# Mutating an antibody Fv against SpoIIID

Target, the sporulation transcriptional regulator SpoIIID from Bacillota: MKDYIEERALEIAKYIISSKTTVRDAAKIFGVSKSTVHKDVTERLPKINPVVALQVKEIMDKNKAERHIRGGKATKLKYQSMNM

Starting Fv: VH: QVQLVESGGGVVRPGRSLRLSCAASGFTGGIPSMNWVRQAPGKGLEWVAYISLSGRYKYYRDSVKGRFTISRDDSKNTLYLQMNSLRTEDTAVYYCARSLGGDSSDGFNPHRIVVWGLGTTVTVSS VL: DIVMTQSPLSLSVTPGEPASISCRSSQSLLHSNGNTYLDWYLQKPGHSPQLLIYLVSNRFSGVPDRFSGSGSGTEYTLKISRVEAEDVGVYYCMQSIQLPPTFGQGTKLEIK

Predicted structure:
Amino acid sequence: MKDYIEERALEIAKYIISSKTTVRDAAKIFGVSKSTVHKDVTERLPKINPVVALQVKEIMDKNKAERHIRGGKATKLKYQSMNM
Amino acid sequence: QVQLVESGGGVVRPGRSLRLSCAASGFTGGIPSMNWVRQAPGKGLEWVAYISLSGRYKYYRDSVKGRFTISRDDSKNTLYLQMNSLRTEDTAVYYCARSLGGDSSDGFNPHRIVVWGLGTTVTVSS
Amino acid sequence: DIVMTQSPLSLSVTPGEPASISCRSSQSLLHSNGNTYLDWYLQKPGHSPQLLIYLVSNRFSGVPDRFSGSGSGTEYTLKISRVEAEDVGVYYCMQSIQLPPTFGQGTKLEIK
Repeated sequence: MKDYIEERALEIAKYIISSKTTVRDAAKIFGVSKSTVHKDVTERLPKINPVVALQVKEIMDKNKAERHIRGGKATKLKYQSMNM
Repeated sequence: QVQLVESGGGVVRPGRSLRLSCAASGFTGGIPSMNWVRQAPGKGLEWVAYISLSGRYKYYRDSVKGRFTISRDDSKNTLYLQMNSLRTEDTAVYYCARSLGGDSSDGFNPHRIVVWGLGTTVTVSS
Repeated sequence: DIVMTQSPLSLSVTPGEPASISCRSSQSLLHSNGNTYLDWYLQKPGHSPQLLIYLVSNRFSGVPDRFSGSGSGTEYTLKISRVEAEDVGVYYCMQSIQLPPTFGQGTKLEIK
């Protein structure tokens, strides 16, 4: 694994942990694809620092669960306002 | 939440040395890649130095190469700038700053400076 | 080094009116990876700089949507659709396509 890829994976991880942000938001500010971010933190990061990888996974799992809940709530609110 | 606080600035004569420190809080497991950026009185911003997250890659603006050394102590979450052979043109407010990099194979460029410190003033006068 | 040239260097705007700041680079900021490495910063009076816009047109977290960025190649623009009192300060563009990263000389925005 090239040094800059290891540095990128660790930088992305520290940003996600410090800002509690999503894969999508991290991809935007790092100027890379969402699939690159996902591969960096799910496939590469565990080989570099498994403790940091678990911290990122916890944040991603929480964001995924909250996005599902928020998406359902937002759809319900939108539907209610349209029927007024 | 994330905060950067510089210290170690002062007034010194040309040819003397100063060591700047940057205390970082709100980071877990060490600080990320870091920079020093300076601003001379009444002037614009000027990048000075970069150190990668691993500490293996260090880059300097040409005017400070050989005189300044950037370093980090991850156990203390602290960034340093050792400034030797100071000149009057080094007079500035010095900011430590977190940048994001890794967009490409030349991905150690200091992109998107997302966190800036408070600044510490260095005055070099005879 | 890539030279970044801003215009105007000073701008006085009536509150609620639009403002536009230009930034020109001495060479293209487009990388072969498809990214264009142009960012905008605001330094409010007495404060450290803060990131506003990254990679030409993306607003950083917490930046109001009245700020927008555009441009390509060597020419870039920051626009404020309706200037507010809190927008006072010095605006800087920065390139990071190559080392050393370099800033424009700054544009001071004042309220008229």

The site was mostly helical. An acidic stretch (target D3, E7 and E11) and nearby K14 faced CDR-H1 and CDR-H2. CDR-H3 reached target Y4 and a hydrophobic patch of Y15, I29 and F30, while VL covered target K28, I29 and G31.

Binder residues are marked VH or VL and numbered sequentially along each chain. All structures and mutation effects were computed, not measured. Each variant was compared with the template, meaning the best design up to that point.

## VH T28I

VH T28I in CDR-H1 left predicted affinity essentially unchanged. Both residues hydrogen bonded to target K14 through the backbone, an interaction that needs no threonine hydroxyl. The starting design remained the template.

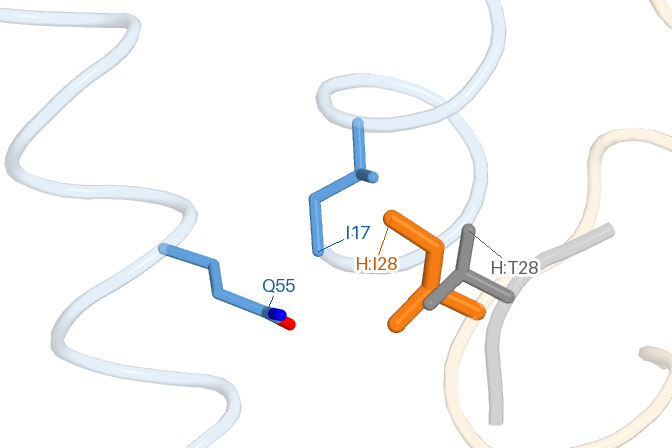
VH T28I near target I17 and Q55, with the old side chain gray, the new one orange and target residues blue. Each close-up shows one of several predicted models, with close polar atoms joined by dashes; the description keeps to bonds found in a majority of the models.

## VH S54R and VH S105T

Pairing VH S54R in CDR-H2 with VH S105T in CDR-H3 decreased predicted affinity sharply. VH S54 had hydrogen bonded to target E7 through both backbone and side chain. The arginine instead reached target D3 and formed a salt bridge with E6, while VH T105 lost the serine's packing on target Y4. The pose shifted, perhaps to accommodate the long arginine, but neither mutation was tested alone.

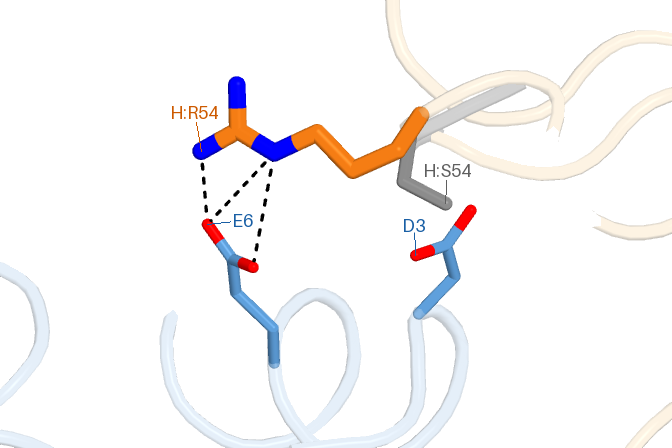
VH S54R with target D3 and E6, the old binder overlaid on the new pose.

## VH T28Y

Predicted affinity held steady with VH T28Y. Tyrosine kept the backbone bond to target K14 and added packing and a hydrogen bond with target Q55. Those additions apparently counted for little, and the mutation was not kept.

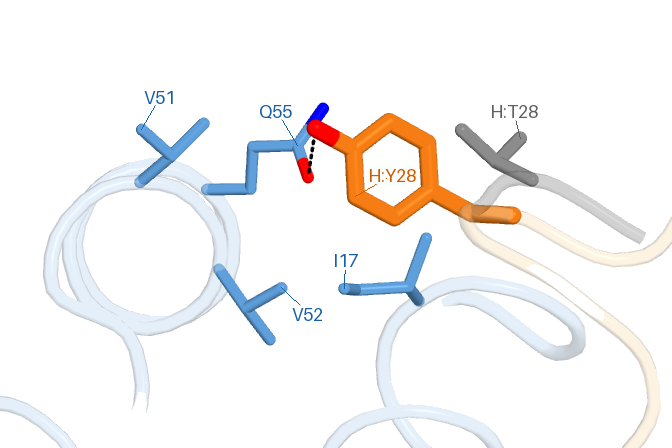
VH T28Y beside target I17, V51, V52 and Q55.

## VH P32K

VH P32K in CDR-H1 caused a large decrease in predicted affinity. The proline had only grazed target E11 and K14, and the variant could not be placed reliably on the target. Proline may have held the loop in shape, or lysine may have been repelled by target K14.

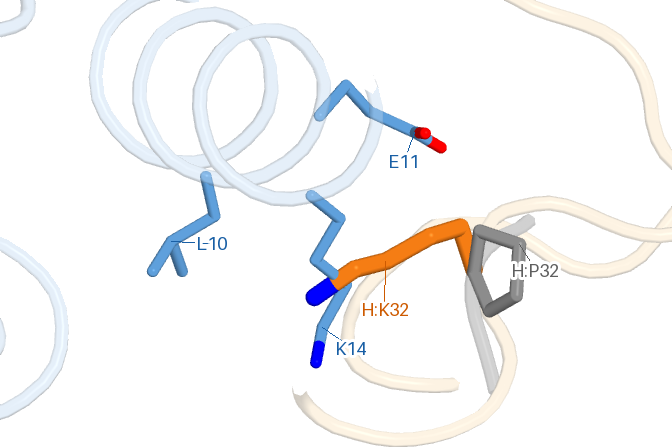
VH P32K overlaid on the earlier pose, with target L10, E11 and K14.

## VH G102L

VH G102L in CDR-H3 made no real difference to predicted affinity. Glycine had brushed target R8, whereas leucine packed against E7 and R8. A hydrophobic group may gain little against such charged neighbours, and the template stayed the same.

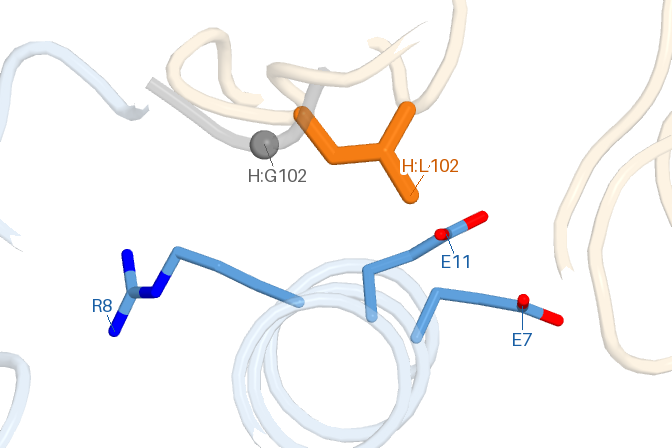
VH G102L with target E7, R8 and E11.

## VH L53T

Predicted affinity increased with VH L53T in CDR-H2. Leucine had packed against target L10, E11 and K14. Threonine still rested on the first two and hydrogen bonded to the lysine, suggesting that a small side chain with a hydroxyl suited this partly polar surface.

The surroundings adjusted too. Backbone bonding to target K14 passed from VH T28, G29 and G30 to VH I31, and VH R56 gained a salt bridge with target E6. This variant became the template.

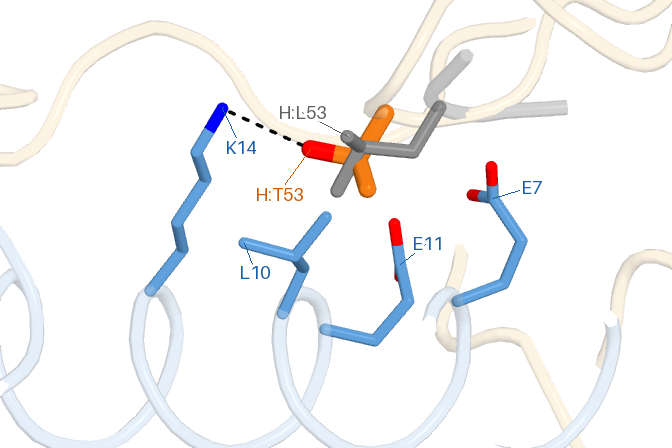
VH L53T among target E7, L10, E11 and K14.

## VH I31Q

With VH I31Q in CDR-H1, predicted affinity fell steeply. The backbone bond to target K14 survived, although VH R56 lost a salt bridge with target E7. The local contact did not explain the drop; possibly a hydrophobic side chain here supported the loop.

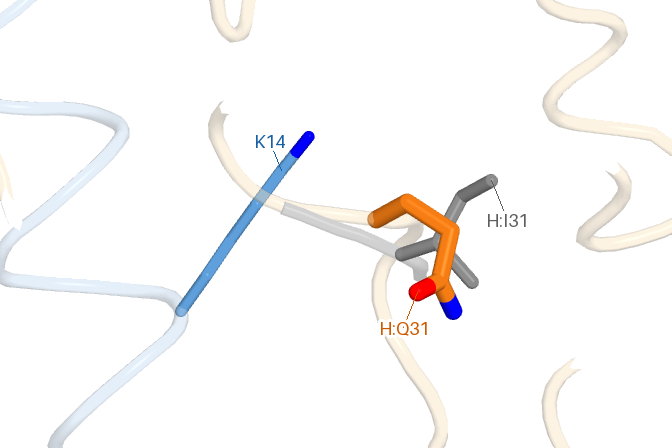
VH I31Q next to target K14.

## VH G101Q

VH G101Q in CDR-H3 was neutral for predicted affinity. Glutamine retained the backbone bond to target E11 and added packing there, while VH D103 gained a salt bridge with target R8 and contact with V32. These brought no net benefit, so the template kept glycine.

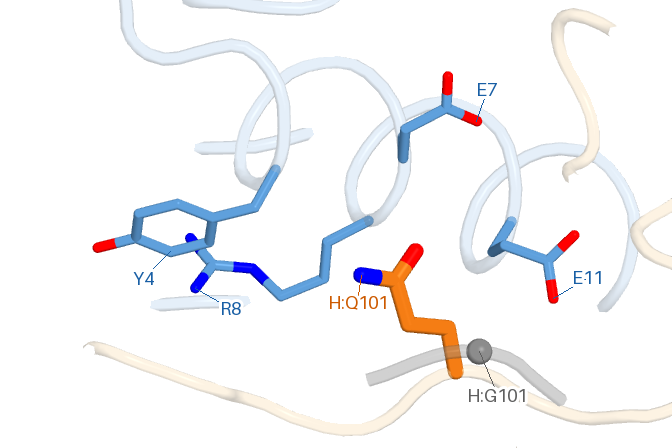
VH G101Q with target Y4, E7, R8 and E11.

## VH S105P

VH S105P raised predicted affinity. In the current template, the serine no longer made any consistent target contact, and proline restored packing against target Y4. Proline rings sit well on aromatic faces, and a stiffer CDR-H3 may also have helped. The mutation joined VH L53T in the template.

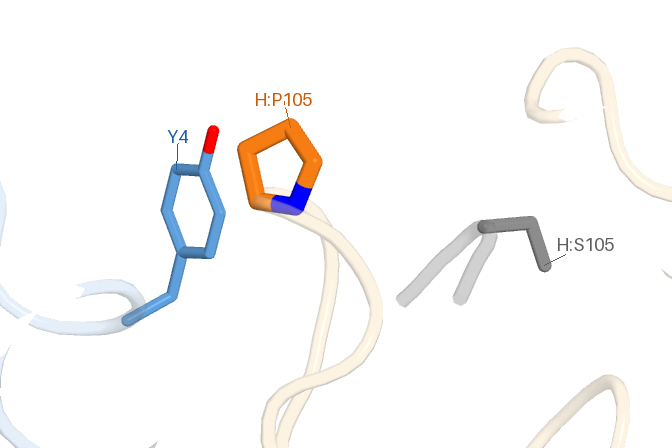
VH S105P and target Y4, the old binder overlaid on the new pose.

## VL L55V

A decrease in predicted affinity followed VL L55V in CDR-L2. Leucine had lightly touched target K28, I29 and G31, but the shorter valine made no lasting contact. VL Y54 and VL N58 also lost their packing against target K28, so leucine probably helped seat its neighbours.

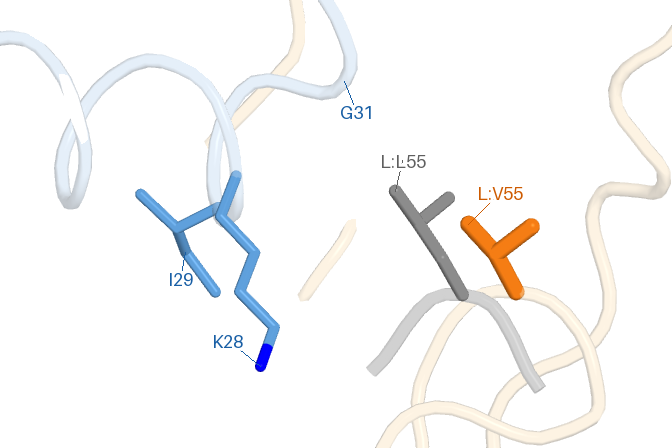
VL L55V near target K28, I29 and G31.

## VL Y54Q

The framework mutation VL Y54Q greatly decreased predicted affinity. Tyrosine had lain against target K28 and I29, whereas glutamine offered a hydrogen bond to the I29 backbone. VH R98, VH R112 and VL N58 lost packing as well. A flexible amide seemed a poor substitute for a broad ring on this patch.

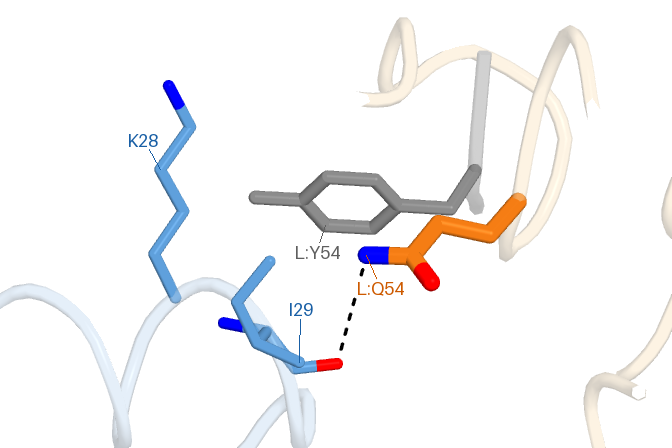
VL Y54Q with target K28 and I29.

## VH T53H and VH D103F

Together, VH T53H and VH D103F lowered predicted affinity by a wide margin. Histidine packed against target L10, E11 and K14 but lacked the hydrogen bonds that threonine made to E11 and K14 in this template. In CDR-H3, the aspartate had only skimmed target F30, while phenylalanine contacted Y4, E7, R8, E11 and F30.

VH R56 and VH Y57 also lost contacts along the acidic stretch. Lost polar interactions may have outweighed the new packing, though the mutations' effects could not be separated.

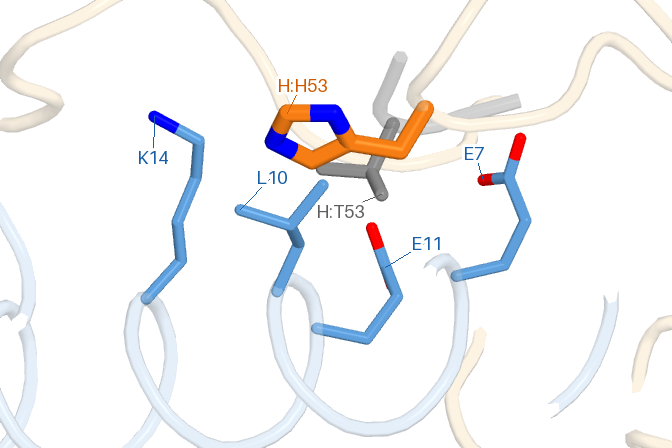
VH T53H among target E7, L10, E11 and K14.

## VH I31L and VH V114L

Combining VH I31L with VH V114L increased predicted affinity. VH L31 stayed hydrophobic and kept the backbone bond to target K14. In CDR-H3, VH V114 had scarcely reached target I29, but the longer leucine packed against both Y15 and I29. VH R98 exchanged its packing on target Y15 for a salt bridge with E11.

Fuller coverage of the hydrophobic patch is a plausible reason, although neither mutation was isolated. Both entered the template.

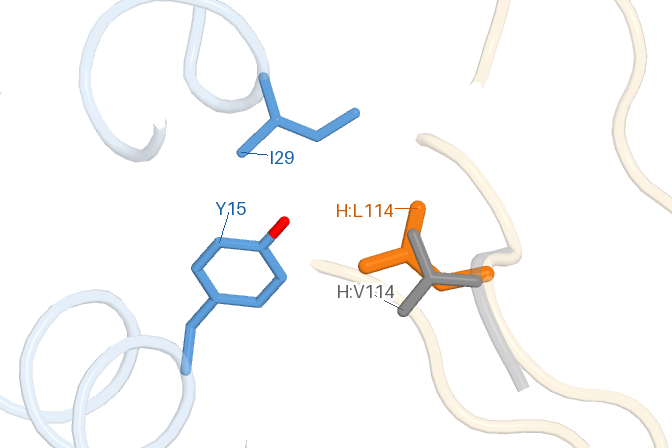
VH V114L beside target Y15 and I29.

## VH G29S

Predicted affinity hardly moved with VH G29S in CDR-H1. Like glycine, serine only brushed target K14, I17 and V52, with an added light touch on Q55. VH F27 gained packing on target S18, but the variant was not carried forward.

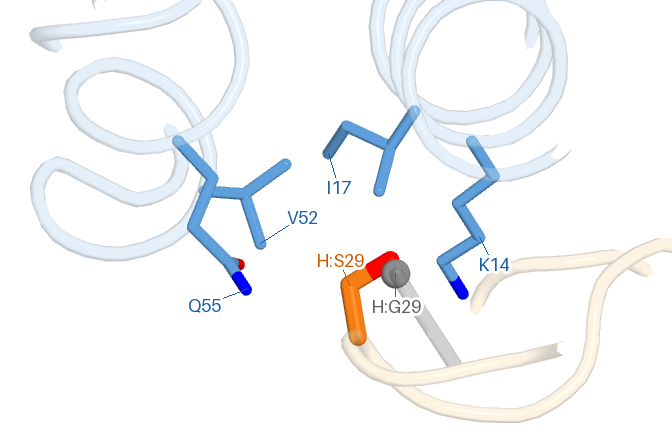
VH G29S near target K14, I17, V52 and Q55.

## VH S33N and VH G101Y

VH S33N plus VH G101Y produced a steep decrease in predicted affinity. In CDR-H1, asparagine kept the backbone bond to target E11 but lost serine's side-chain hydrogen bond. Tyrosine gave up glycine's backbone bond to target E11, instead packing against E7, R8 and E11 and bonding to the Y4 backbone. VH P105 also came off target Y4. Poorer hydrogen bonding around target E11 may explain the result, and either mutation could have contributed.

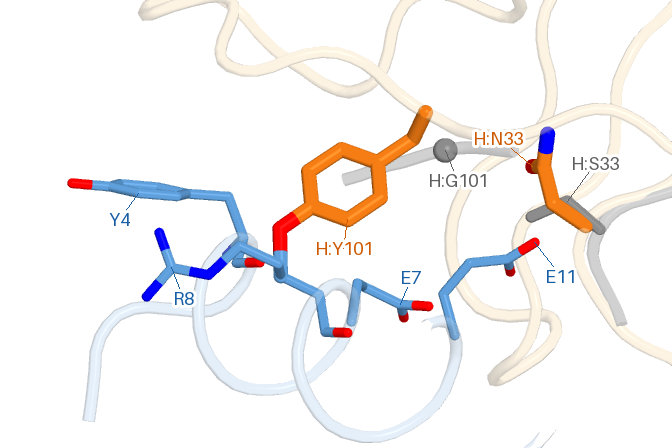
VH G101Y and VH S33N with target Y4, E7, R8 and E11.

## VH D106G

VH D106G in CDR-H3 left predicted affinity about level. Neither residue consistently contacted the target, which probably explains why removing the charge mattered little. The template was retained.

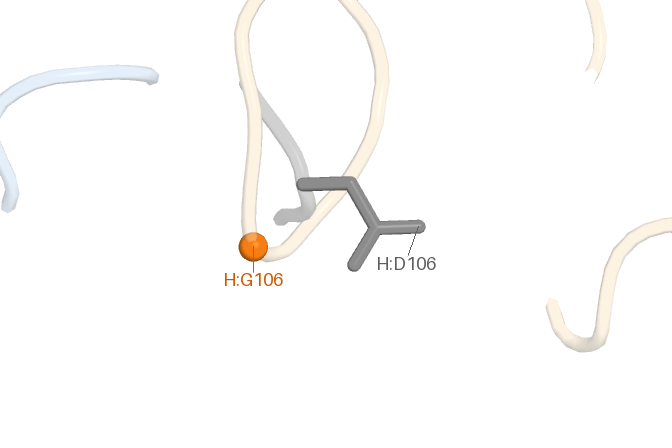
VH D106G, with no target residue close enough to be drawn.

## The resulting design

The best design carried VH I31L, L53T, S105P and V114L. Its interface was confidently modelled, and its predicted affinity was far above that of the start.

Final Fv: VH: QVQLVESGGGVVRPGRSLRLSCAASGFTGGLPSMNWVRQAPGKGLEWVAYISTSGRYKYYRDSVKGRFTISRDDSKNTLYLQMNSLRTEDTAVYYCARSLGGDSPDGFNPHRILVWGLGTTVTVSS VL: DIVMTQSPLSLSVTPGEPASISCRSSQSLLHSNGNTYLDWYLQKPGHSPQLLIYLVSNRFSGVPDRFSGSGSGTEYTLKISRVEAEDVGVYYCMQSIQLPPTFGQGTKLEIK

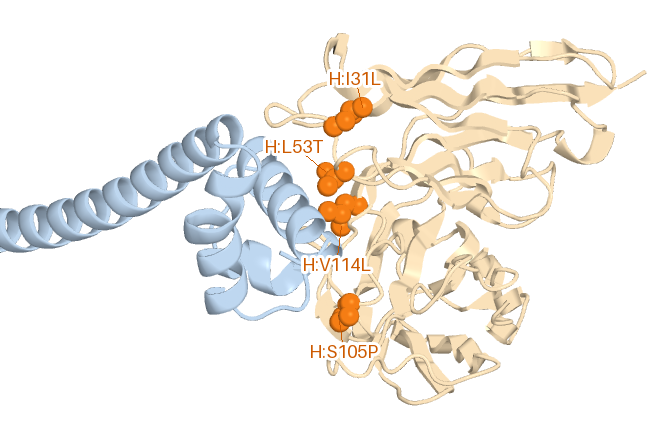
The final complex, with the target pale blue, the binder pale orange and side chains that differ from the start as orange spheres.

## What SpoIIID wants from a binder

Along target E7, E11 and K14, the predictions favored small hydrogen-bonding residues: VH S33, T53 and S54, supported by the backbones of VH L31 and G101. Among those hydroxyl side chains, only the threonine was tested alone. Nearby, VH R56 supplied positive charge to target D3, E6 and E7, with VH Y57 alongside.

The hydrophobic surfaces favored rings and aliphatic side chains long enough to reach them. VH P105 and F108 covered target Y4, while VH L100, VH L114, VL Y54 and VL F60 surrounded the patch at target I29. VH R112 and VL N35 added hydrogen bonds to the target backbone there.

The predictions argued against glutamine at VH 31 or VL 54, lysine in place of VH P32, and shortening VL L55 to valine. Larger residues at VH 33, 53 and 54 also looked unfavorable, though much of that evidence came from paired mutations. Extra contacts alone, as with VH T28Y, G101Q and G102L, were not enough to increase predicted affinity.